User: The target is a DUF6194 domain-containing protein from Actinomycetes.

Target sequence: MSIDDVLATLRGFEGVLELAPAEGSGFPELAWGDHFFYHSPSGVVPERTQPYATIVTKDYPGEPSSDLDRPGRYRVNVHVGRTAGELVESTDRTATDVLLAHPVYGGWVSVVNPGEHTRAVLEELLARAHAAAAPRA

Starting minibinder sequence: MINPFNLSPEEIEKIRKKYPEVMEEELEVVREYLDKKYGNLSPEELKEKERQYLSFKIHKHGLTIDD

Reply: Every structure and binding outcome here is a computed prediction, not a measurement.

User: The first trial is Q52W. Q52, in the binder's helix 3, grazes target G26 and P28. Tell me plainly whether this helps or harms binding.

Reply: It harms predicted binding, so the starting design remains the parent, the best design so far. The variant has no reliable pose. A bulky ring may not fit beside this target loop.

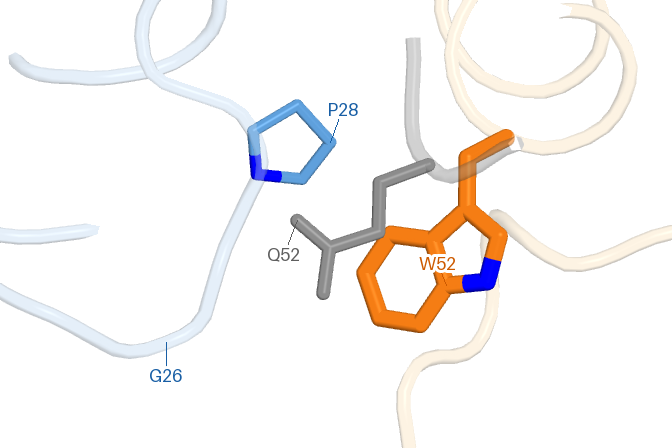
Q52W beside target G26 and P28, with the old side chain gray, the new one orange and target residues blue. Only one of the repeated predictions is pictured each time, with dashes for its possible hydrogen bonds; the discussion ignores those that don't recur across predictions.

User: Binder loop residue I2 lightly touches target V44, V45 and E47. Is binding preserved in the I2K variant?

Reply: Preserved and improved, in the prediction. K2 forms a salt bridge with target E47, so a positive charge probably makes better use of this acidic neighbor than isoleucine does. I2K joins the parent.

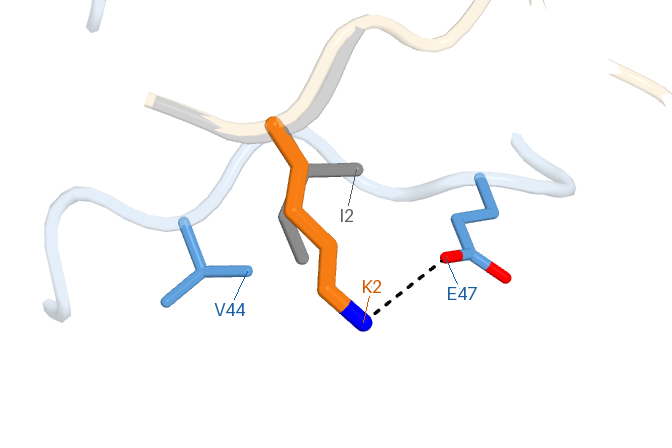
I2K with target V44 and E47.

User: In helix 3, F56 packs against target L30, A31, F36 and Y60. Binder H61 contacts target Y105 and makes a backbone hydrogen bond to Q50. Is F56W+H61L a better binder than the parent?

Reply: No, it is predicted to be poorer, and its placement is uncertain. Tryptophan may crowd the hydrophobic patch, or leucine may suit target Y105 less well than a ring does.

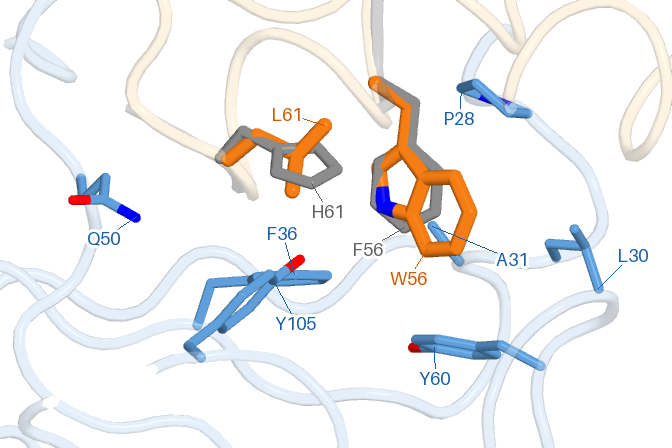
F56W+H61L among target L30, A31, F36, Q50, Y60 and Y105.

User: V29 in helix 2 rests on target P61 and G62, and binder loop residue T64 on target R48. Does V29I+T64S help or harm?

Reply: Neither, really: predicted binding is about level, and the parent stays. I29 keeps the same partners, while S64 only brushes R48. Binder I65 loses R48, and binder M1 gains target L17. These conservative mutations appear to be tolerated.

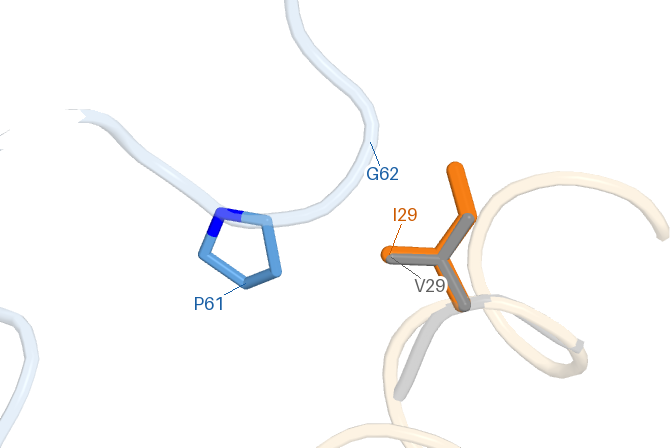
V29I with target P61 and G62.

User: Y33 in helix 2 touches target P61, binder F56 fills the hydrophobic patch, and binder loop residue D66 forms a salt bridge with target R48. Is binding preserved in Y33H+F56K+D66P?

Reply: No, predicted binding is greatly reduced, with no dependable pose. Burying lysine in a hydrophobic patch is probably costly, and proline cannot keep the salt bridge, but no single mutation can be blamed.

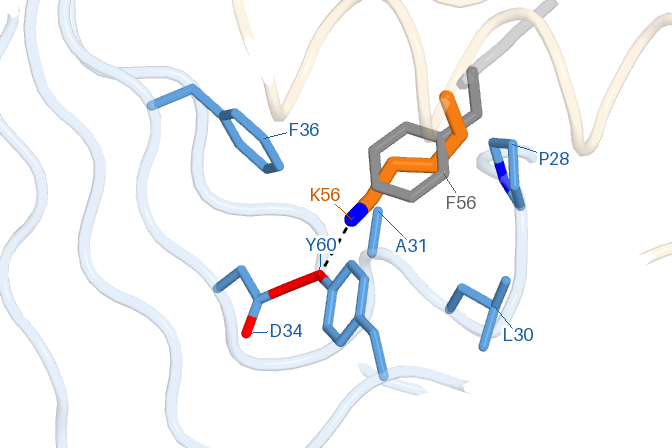
F56K among target P28, L30, A31, D34, F36 and Y60.

User: Y33L+Y38R replaces the ring on target P61 and the binder's loop residue Y38, which hydrogen-bonds to target E29. Is this version better than the parent?

Reply: No, it is modelled as a poorer binder and cannot be placed reliably. Arginine could in principle pair with E29, but that may not make up for losing both tyrosines.

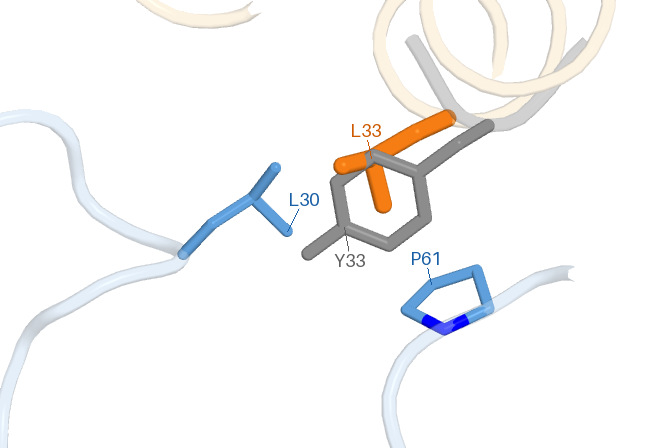
Y33L with target L30 and P61.

User: In helix 3, H59 hydrogen-bonds to target Y38. Binder K60 lies against target F36 and Y105, and hydrogen-bonds to Y60 and, through its backbone, Q50. Does H59K+K60Y help or harm?

Reply: It harms predicted binding, and no trustworthy pose emerges. Lysine may not reproduce the histidine's hydrogen bond, or tyrosine may be too large for the space among the target's rings.

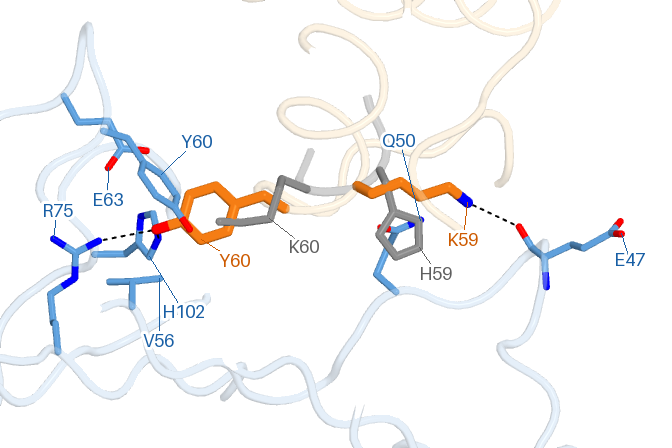
H59K+K60Y near target E47, Q50, V56, Y60 and E63.

User: Binder loop residue P4 sits on target L19 and V45. In helix 3, F56 occupies the hydrophobic patch and K57 pairs with target E63. Is binding preserved in P4Y+F56Y+K57E?

Reply: No, it is predicted to fall sharply, leaving the new contacts uncertain. Glutamate probably repels E63, though either tyrosine could also disturb the packing.

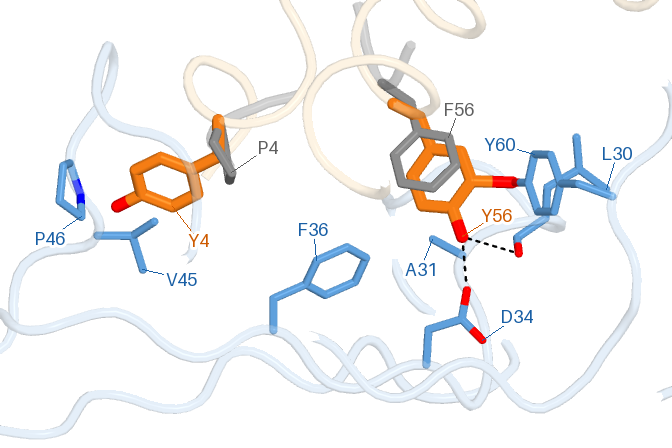
P4Y and F56Y with target L30, A31, F36, V45, P46 and Y60.

User: In the parent, Q52 just reaches target P28. Is the Q52Y version a better binder?

Reply: No, it is predicted to be far poorer, with no reliable pose. Together with Q52W, this suggests that large aromatics do not fit here, however little contact the glutamine makes.

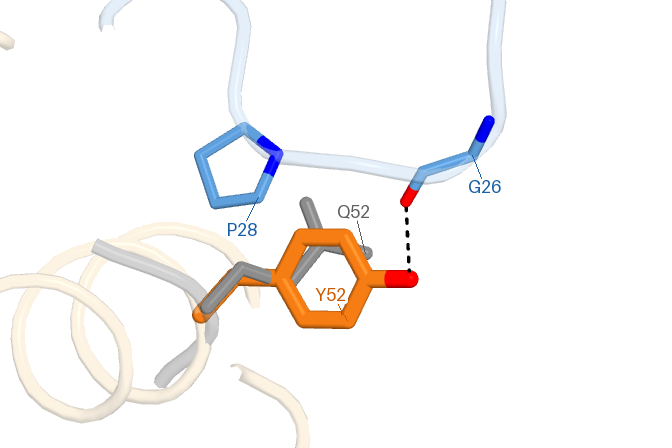
Q52Y beside target G26 and P28.

User: In the binder's opening loop, N3 touches target F27, and F5 nestles among target L19, F27, P28 and F36. Binder Y33 meets target P61. Does N3I+F5I+Y33I help or harm?

Reply: It harms predicted binding badly, and the pose is unresolved. Branched isoleucine may be a poor substitute for flat rings or for a polar loop residue, but the trial does not separate these effects.

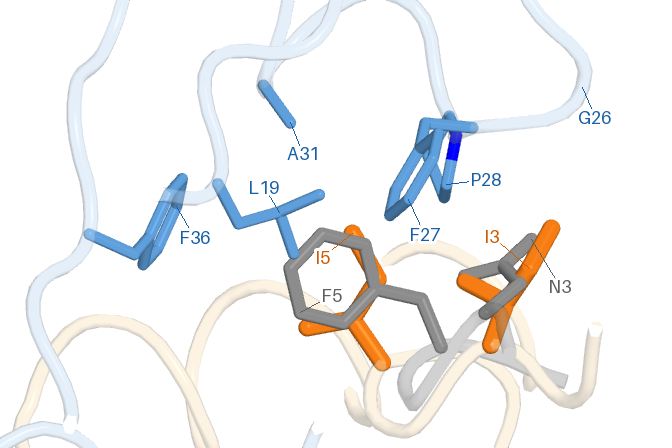
N3I and F5I with target L19, F27, P28 and F36.

User: V29I+K60L+T64S revisits the positions on target P61, G62 and R48, and replaces the lysine among target F36, Y60 and Y105. Is binding preserved?

Reply: Preserved and improved, as modelled, and all three mutations enter the parent. L60 loses the hydrogen bond to target Y60 but packs against all three rings and keeps the backbone bond to Q50. I29 and S64 retain their partners. Binder M1 gains target L17 and binder Y53 bonds to the target's L30 backbone, while binder F5 and I65 lose target F36 and R48, respectively.

Since V29I+T64S was neutral on the same parent, K60L is the likely source of the gain. A medium-sized, uncharged side chain probably suits this aromatic pocket.

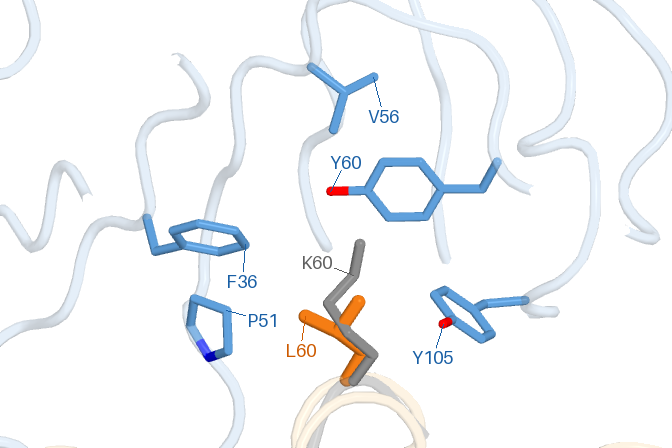
K60L among target F36, P51, V56, Y60 and Y105.

User: At the binder's ends, M1 lies on target L17, L19 and V45, while D67 has no lasting contact. Is M1S+D67N better than the parent?

Reply: Yes, it is predicted to be a far better binder, and becomes the parent. S1 only skims target V45 and E47, and N67 stays free. Binder F5 regains target F36, Q52 settles against target P28, and H59 bonds to the target's T49 backbone. Binder K2 loses its salt bridge, and Y53 its contacts with target P28 and the E29 backbone. The interface may be reseating, but neither mutation can be credited alone.

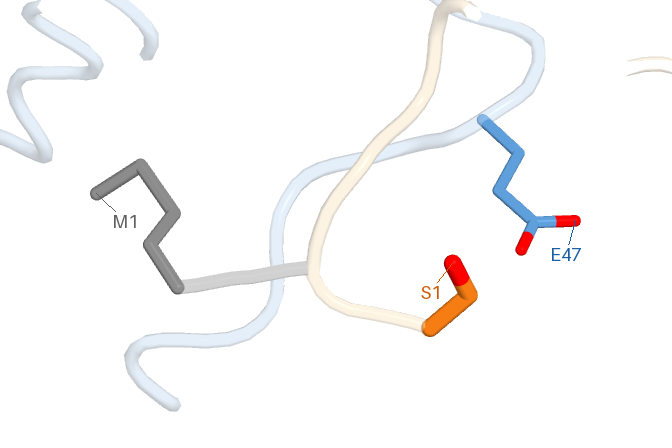
M1S near target E47, with the old binder laid onto the new pose.

User: Binder N3 rests against target F27. Tell me plainly whether N3M helps or harms.

Reply: It harms predicted binding. M3 covers target G26, F27 and P28, and binder P4 and Y53 gain contacts nearby. However, P4 loses target L19, and binder F5 loses target P28 and F36. The longer side chain seems to displace more valuable packing.

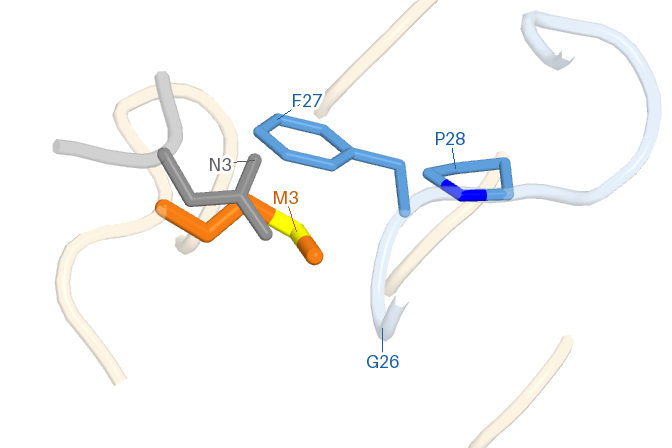
N3M with target G26, F27 and P28.

User: The binder's own G62, in the loop after helix 3, grazes target Q50. Is binding preserved in G62T?

Reply: No, predicted binding drops steeply. T62 makes no stable contact, and binder H59 loses its hydrogen bonds to the target backbone at E47 and T49, although binder Y53 regains target P28. Glycine may allow a turn that positions H59 and that threonine cannot easily adopt.

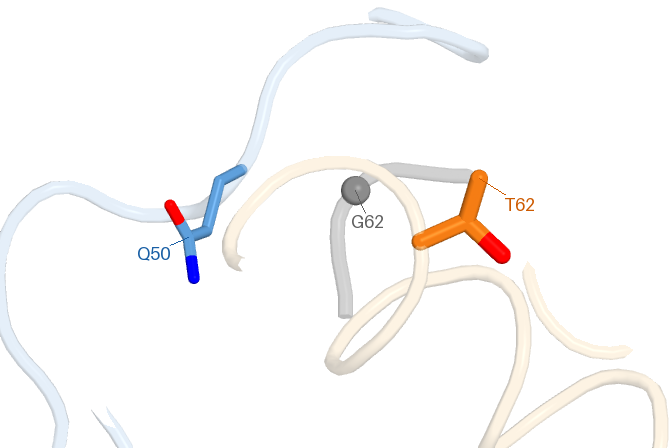
G62T beside target Q50.

User: K49 in helix 3 has only a faint contact with target E29. Is K49Q a better binder than the parent?

Reply: No, they are predicted to be on par, so the parent stays. Q49 has no steady partner, suggesting that the lysine's contact contributes little.

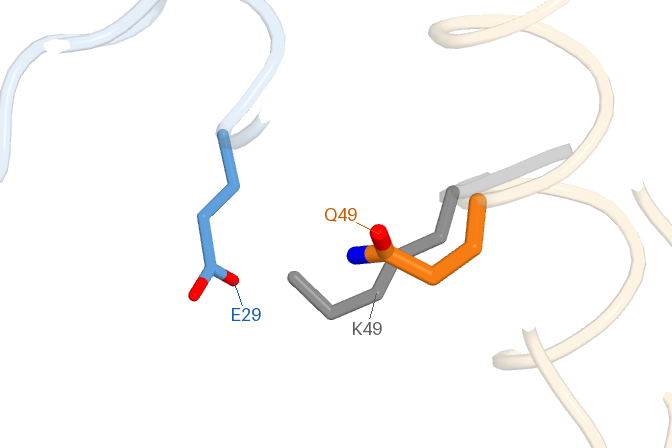
K49Q near target E29.

User: Binder I29 touches target P61 and G62, Y33 touches target P61, and Y53 in helix 3 spans target L30 and P61. Does I29F+Y33M+Y53L help or harm?

Reply: It harms predicted binding severely. F29 keeps only target G62, M33 reaches target L30 and P61, and L53 disengages. Binder Q52 also loses target P28. Removing the spanning tyrosine is a plausible cause, though it is not isolated.

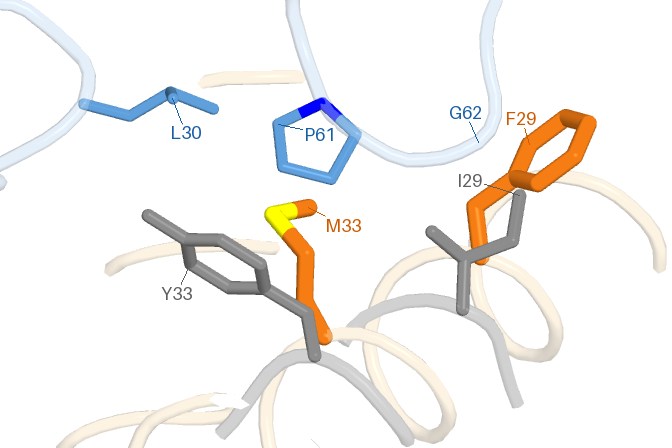
I29F and Y33M with target L30, P61 and G62.

User: Which design is best overall?

Reply: The one carrying M1S+I2K+V29I+K60L+T64S+D67N. It is predicted to bind far better than the start, with a confidently modelled interface.

Final sequence: SKNPFNLSPEEIEKIRKKYPEVMEEELEIVREYLDKKYGNLSPEELKEKERQYLSFKIHLHGLSIDN

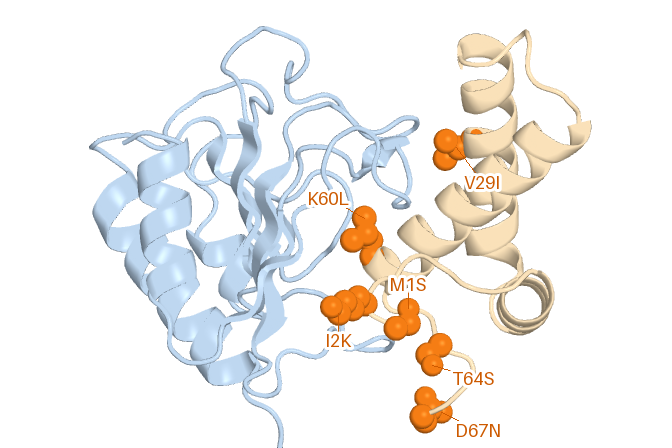
The final complex, with the target pale blue, the binder pale orange and side chains that differ from the start as orange spheres.

User: What does this target want from a binder?

Reply: The predictions favor a hydrophobic center, with binder F56 on the patch around target L30, F36 and Y60, and leucine rather than lysine at binder position 60. Binder P4 and F5 cover the surface around target L19, while I29 and the rings of Y33 and Y53 gather around target P61.

Around that center, they favor matched polar groups: binder K37 and Y38 for target E29, K57 for target E63, and D66 for target R48. Binder H59 hydrogen-bonds to target Y38 and the backbone of E47 and T49, and binder H61 rests on target Y105. Serine and asparagine at the binder's ends are favored as a pair.

They disfavor large aromatics at binder position 52, methionine at 3 and threonine in place of G62. Every variant replacing binder F56 or Y33 also fares worse, though always alongside other mutations, so keeping those rings is the cautious choice.